# Shaping a minibinder against a Vibrio TIR domain

A methionine projects from a helix of the target, a TIR domain-containing protein from Vibrio, and the first and fourth helices of a 91-residue minibinder gather around it.

Target sequence: MEKSLRKLEDLDVSFNDYEVGPERYVRATWEMHIHRHYVLRENLSEQFIQKFNQINCSLGISLITINLGEHWEDYRWSKTLNTAIRESSYPVWIWFYGVDALRDSAYAGWLRTRLTVRRIENLRVVFVVETLDDFRAVFCDNREPFYQSTMLLQTD

Starting binder: SSEMDKYERAENLFKFKVFRLVISGKFTLKEMADIAREAAKGGVPPELIISLLKYFARMRAAKDFKEFKKEFYRFLEEMREFYERREREAQ

Backbone model:
């Protein structure tokens, strides 16, 4: 059984033959190594999540959900968190909730280092941000570790 | 921050902008020129801007995504080598 996303060479010679939408998005994130994404909670509908998860499952991608706030006091030693973010032999997509915990620069710096230290080829992550203030504090402040290191997840 | 931090941020910027063109289906000369112009305004050295334009021409001429990806990653590698040299020179 093929465990990885099928290569984009299985598409025709351009992306123009795939409709703009979640399938093209998911396929391109793997082929172009776009490892980290964010989305505002308000822009994330249940319908989008279900459709996105269906596409990932059909492509053999495993889905994991982690609330970062639940690991705030012990993230360096958390088995759950550390197991999820290490390299695996099969594709994994992580939905991170509790992103306000990353207002702690030590936590954010630790996590960013783990997500970038070795080329983690089989991991993609989405930060689900509860509020615009959290988004500004974690991703838009040029003094913070995740500054200019994540991309907006395309939603409908 | 170090030159390698500058490299990582530049890499992300270009990957994200090129990715946006790919997923939108709008991979045109105008969009490529806009990316180059923004990079120049942002202080990306002229040497890398000239290289970027060369690689954009190659990516646009690619017959399939495999060739497109090859040229894109060759540019990113050239950019990494540029910043690695500056990092060594700063020590």

That methionine is the target's Met32. Every structure and every verdict on binding here comes from prediction, with nothing measured. Each step makes one mutation in the parent, the best binder so far.

## 1. Serine in place of Asn12

On the binder's first helix, Asn12 hydrogen-bonds to the backbone of target Gln148. Can a smaller polar residue, serine, do the same job?

Prediction: The variant is expected to be a weaker binder. Ser12 makes no lasting contact and the binder shifts, probably because serine is too short to reach that backbone.

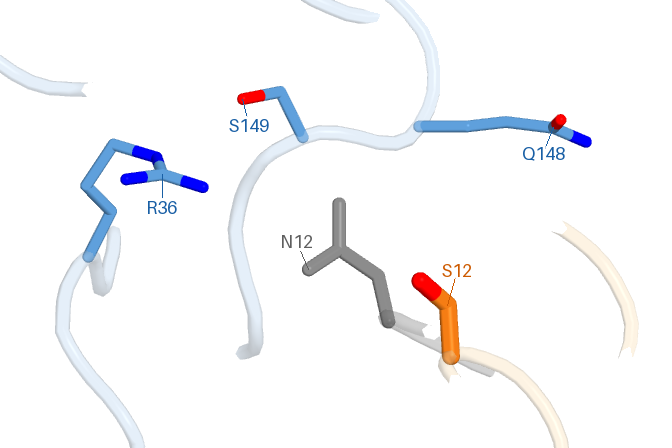
Serine (orange) in place of Asn12 (gray), with target Arg36, Gln148 and Ser149 in blue. Dashes in these pictures mark polar contacts in a single prediction; a bond that most other predictions lack is treated as absent in the text.

## 2. Leucine in place of Phe19

The binder's Phe19, also on helix 1, nestles among target Tyr25, Ala28, Thr29, Met32, Ile34 and Met151. How does leucine fare in this largely hydrophobic pocket?

Prediction: A weaker binder is expected. Leu19 keeps all those partners except Thr29, and binder Lys15 stops resting against target His33. The smaller side chain seems to underfill the pocket.

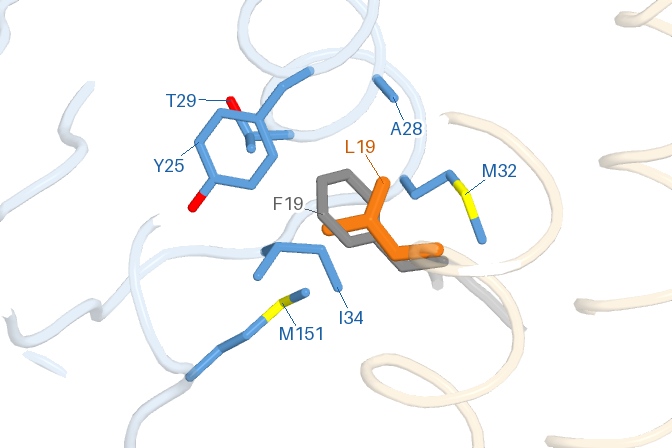
Leucine in place of Phe19, among target Tyr25, Ala28, Thr29, Met32, Ile34 and Met151.

## 3. Glutamate in place of Lys69

From helix 4, binder Lys69 forms a salt bridge with target Glu31. What follows when its charge is reversed?

Prediction: This design is expected to bind more weakly. Glu69 sits close to the target's Glu31 and the pose changes, consistent with repulsion replacing attraction.

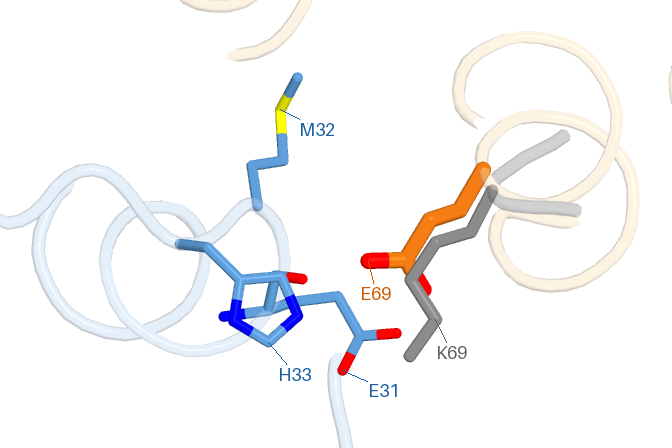
Glutamate in place of Lys69, with target Glu31, Met32 and His33.

## 4. Tyrosine in place of Phe72

Binder Phe72, on helix 4, lies against target Met32. What difference does a hydroxyl on the ring make?

Prediction: The variant is expected to be a far stronger binder, and becomes the parent. Tyr72 keeps the packing and hydrogen-bonds to the Met32 backbone, while the pose adjusts and binder Tyr73 gives up its own bond to that backbone. Holding the methionine by both ring and hydroxyl plausibly explains the gain.

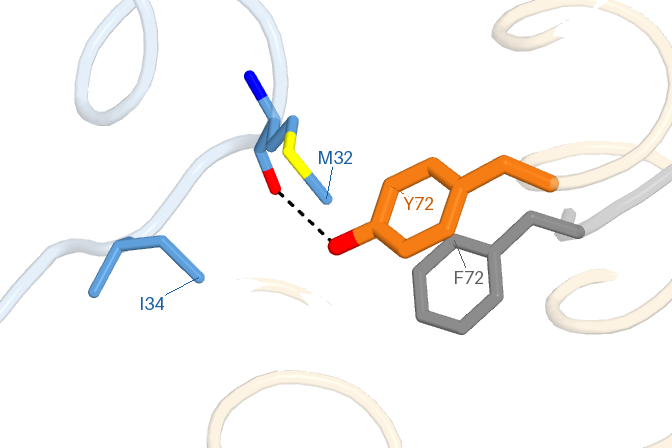
Tyrosine in place of Phe72, with target Met32 and Ile34.

## 5. Leucine in place of Tyr72

The parent's Tyr72 now both touches target Met32 and bonds to its backbone. Would aliphatic leucine suit the methionine?

Prediction: Leucine is expected to give a weaker binder, so tyrosine stays. Leu72 only grazes Met32. As the binder resettles, its Lys69 bonds to the target's Glu31 backbone, and its Tyr73 switches from that backbone to Met32's while losing its packing there. These rearrangements apparently cannot replace the ring and hydroxyl.

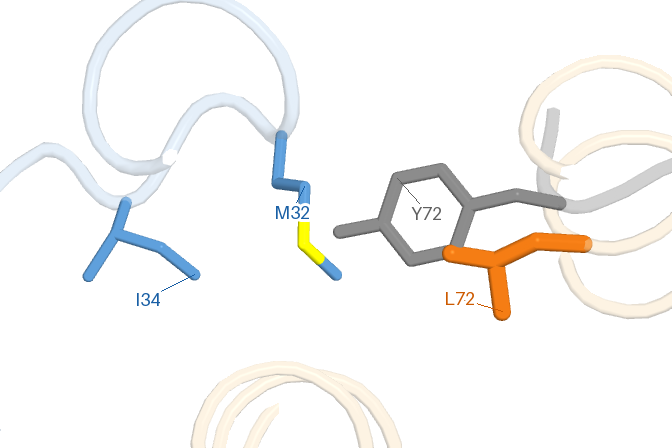
Leucine in place of Tyr72, with target Met32 and Ile34.

## 6. Tyrosine in place of Phe56

On the binder's third helix, Phe56 has no consistent contact with the target. Does an added hydroxyl matter here?

Prediction: Binding is expected to be about the same, and the parent stands. The pose moves, but Tyr56 also stays clear of the target, presumably leaving its hydroxyl nothing to contribute.

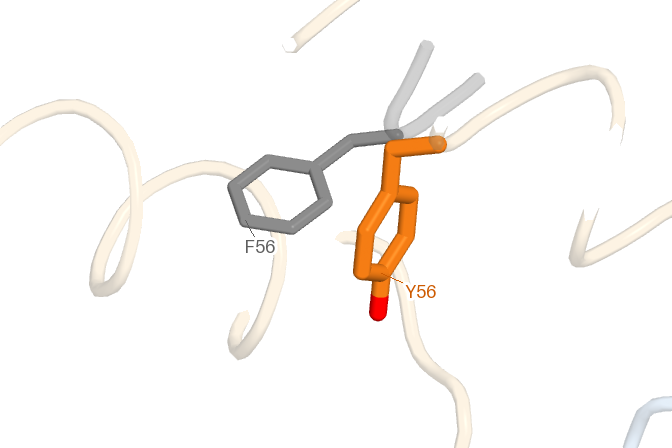
Tyrosine in place of Phe56, with no target residue near enough to draw.

## 7. Methionine in place of Phe68

Binder Phe68, on helix 4, just brushes target Met32. What might a flexible methionine do instead?

Prediction: The expected result is a weaker binder. Met68 finds no stable partner on the target, and in the altered pose binder Tyr73 leaves target Met32 while binder Phe65 meets target Asn16. The original ring may brace its neighbours at the interface.

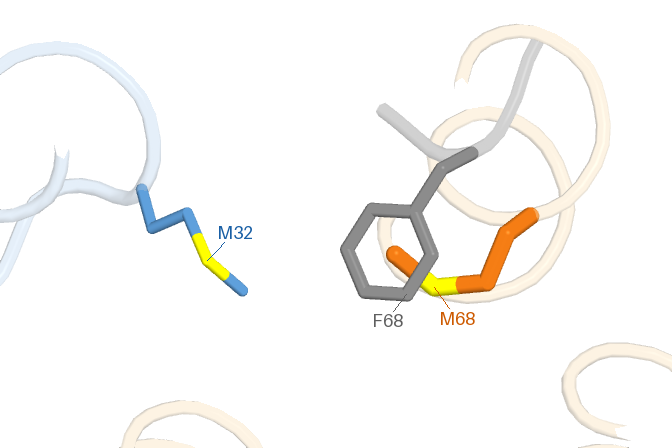
Methionine in place of Phe68, with target Met32.

## 8. Leucine in place of Phe16

From helix 1, binder Phe16 spans target Ile34, Ser149, Thr150 and Met151. Is leucine an adequate stand-in?

Prediction: This is expected to be a far weaker binder. Leu16 retains only Met151, the binder moves, and its Tyr73 loses contact with target Met32. The broad ring seems necessary to bridge two target loops.

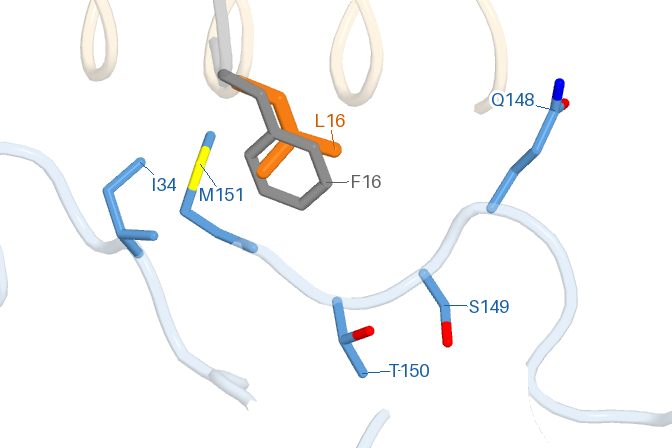
Leucine in place of Phe16, with target Ile34, Ser149, Thr150 and Met151.

## 9. Leucine in place of Lys15

Next door, binder Lys15 lies along target His33 and Ile34 and hydrogen-bonds to the His33 backbone. How would a purely hydrophobic side chain do?

Prediction: A much weaker binder is expected. Leu15 scarcely reaches target Met32, His33 and Ile34, and binder Tyr73 comes off Met32. Lysine probably fits because it offers both a long hydrocarbon stem and a hydrogen-bonding tip.

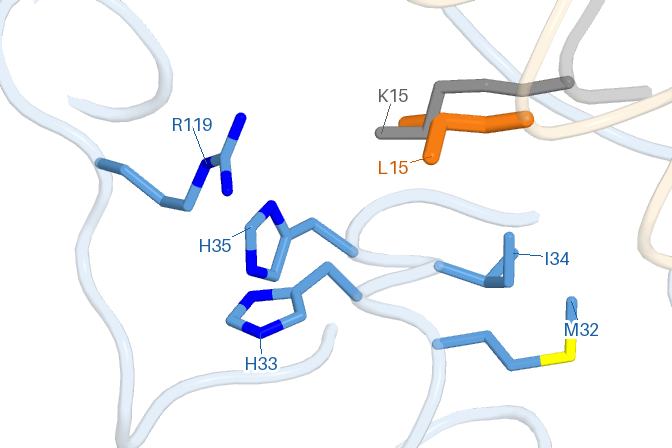
Leucine in place of Lys15, with target Met32, His33 and Ile34.

## 10. Alanine in place of Tyr7

Early in helix 1, binder Tyr7 makes no persistent target contact. What happens when its whole ring goes?

Prediction: The variant is expected to be a comparable binder, and the parent is kept. Ala7 does not engage the target either, suggesting that this position lies outside the working interface.

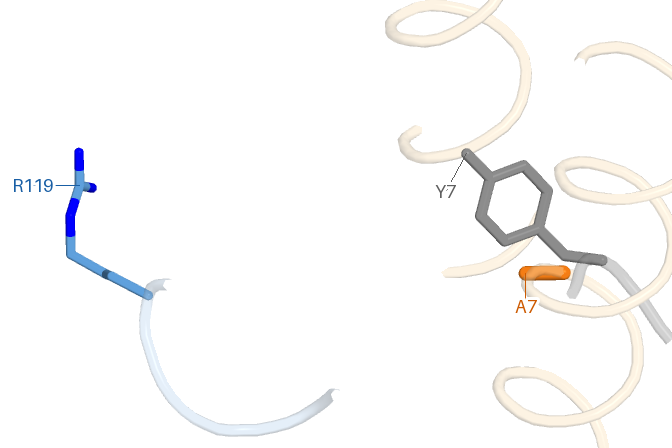
Alanine in place of Tyr7, with target Arg119.

## 11. Tryptophan in place of Phe65

On helix 4, binder Phe65 rests against target Ser14, Phe15, Glu31 and Met32. What does a larger ring bring?

Prediction: Little change in binding is expected, and phenylalanine remains. Trp65 still touches Glu31 and Met32 and adds a hydrogen bond to Glu31, but loses Ser14 and Phe15. Gain and loss may cancel.

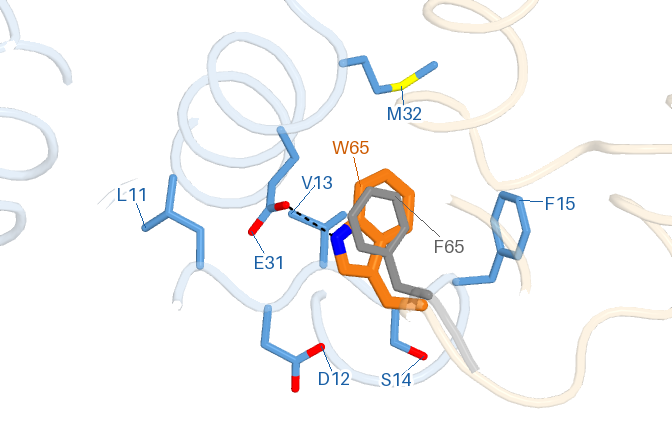
Tryptophan in place of Phe65, with target Ser14, Phe15, Glu31 and Met32.

## 12. Tyrosine in place of Glu8

Binder Glu8, on helix 1, forms a salt bridge with target Arg112. How does an uncharged aromatic compare?

Prediction: An equally good binder, or nearly so, is expected, and the parent is unchanged. Tyr8 holds no target residue steadily. The salt bridge may be worth little, as is common where water competes for the charges.

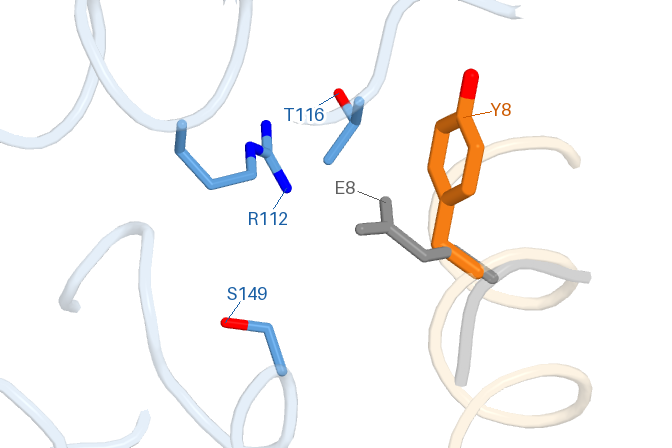
Tyrosine in place of Glu8, with target Arg112, Thr116 and Ser149.

## 13. Alanine in place of Gly25

In the loop after helix 1, binder Gly25 lightly touches target Val20 and Arg24. Does one methyl group register?

Prediction: The design is expected to be a stronger binder, and becomes the parent. Ala25 touches the same residues just as lightly, so contacts do not explain the gain. Alanine might steady the loop by restricting its backbone.

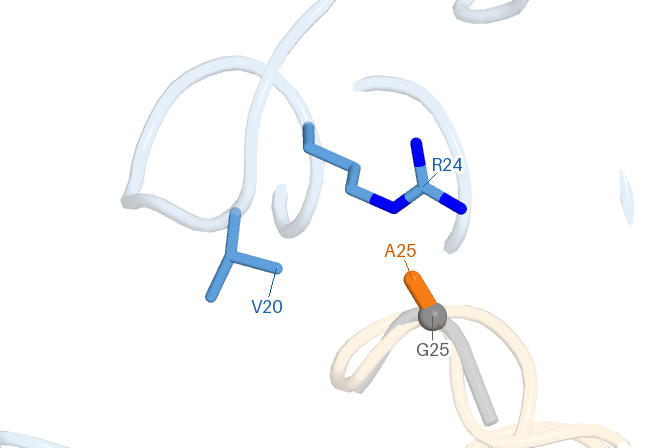
Alanine in place of Gly25, with target Val20 and Arg24.

## 14. Leucine in place of Tyr73

Binder Tyr73, on helix 4, bonds to the target's Glu31 backbone and leans on its Met32 and His33. Can leucine take over?

Prediction: Expected binding is much the same, and tyrosine is retained. Leu73 keeps only a faint touch on His33, so the contacts leave this tolerance unexplained. Perhaps binder Tyr72 already secures this stretch.

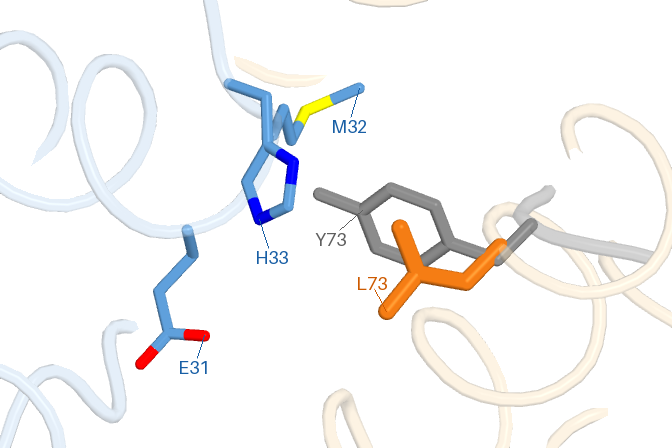
Leucine in place of Tyr73, with target Glu31, Met32 and His33.

## 15. Tyrosine in place of Val22

Late in helix 1, binder Val22 contacts target Phe15 and Met32, and its backbone hydrogen-bonds to target Arg24. What comes of extra bulk?

Prediction: Neither a stronger nor a weaker binder is expected, so valine stays. Tyr22 keeps those interactions and adds packing against target Arg24 and Ala28. Binder Lys69 gains packing with target Glu31, while binder Phe65 gains a backbone bond to target Asp17 but leaves target Phe15. The exchange appears roughly even.

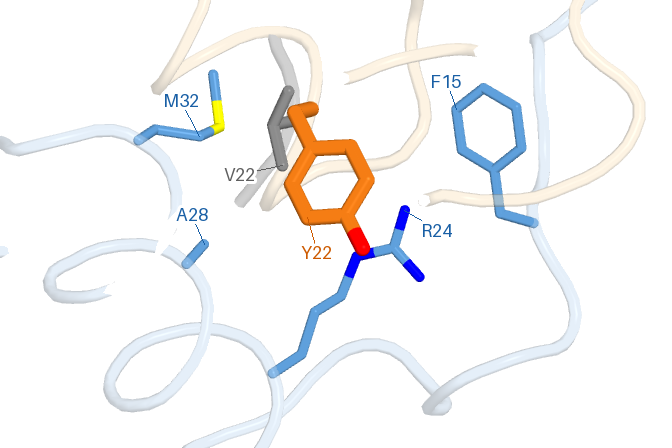
Tyrosine in place of Val22, with the parent laid onto the new pose beside target Phe15, Arg24, Ala28 and Met32.

## 16. Isoleucine in place of Phe65

The parent's Phe65 touches target Phe15, Glu31 and Met32, and its backbone bonds to target Asn16. Will branched isoleucine serve?

Prediction: It is expected to make a weaker binder. Ile65 touches only target Phe15. Since tryptophan is tolerated, the position probably needs a ring's reach toward Glu31 and Met32.

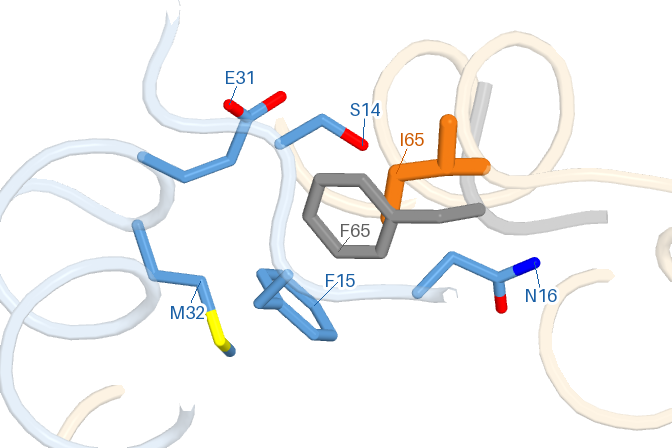
Isoleucine in place of Phe65, with target Phe15, Asn16, Glu31 and Met32.

## What does this target want?

The best design carries tyrosine in place of Phe72 and alanine in place of Gly25. Its interface is confidently modelled, and it is expected to be a far stronger binder than the starting design.

Final binder: SSEMDKYERAENLFKFKVFRLVISAKFTLKEMADIAREAAKGGVPPELIISLLKYFARMRAAKDFKEFKKEYYRFLEEMREFYERREREAQ

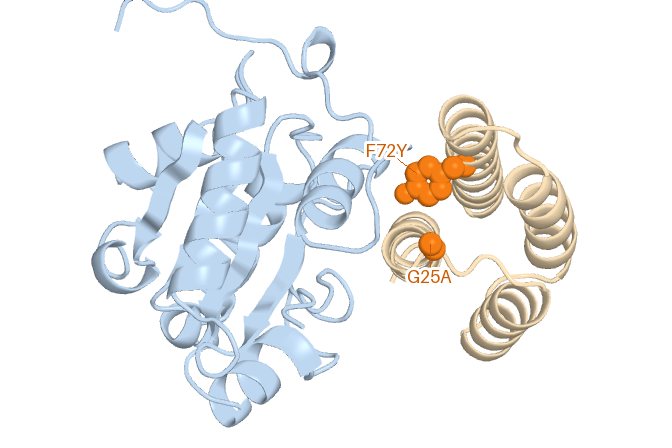
The final complex, with the target pale blue, the binder pale orange, and binder Ala25 and Tyr72 side chains as orange spheres.

The predictions favor aromatic packing around target Met32 and Ile34, together with hydrogen bonds to the target's backbone. On the binder's first helix, that means Phe16 bridging two loops, Phe19 filling its pocket, and Asn12 and Lys15 reaching the backbone. On its fourth, they favor rings at 65 and 68, a positive charge at 69 and especially tyrosine at 72. In the loop, alanine is preferred to glycine at 25.

Binder positions 7, 8, 22, 56 and 73 tolerate the replacements tried. The predictions argue against shortening Asn12, facing target Glu31 with a negative charge and removing the rings at 19, 65, 68 or 72, and most strongly against leucine at 15 or 16.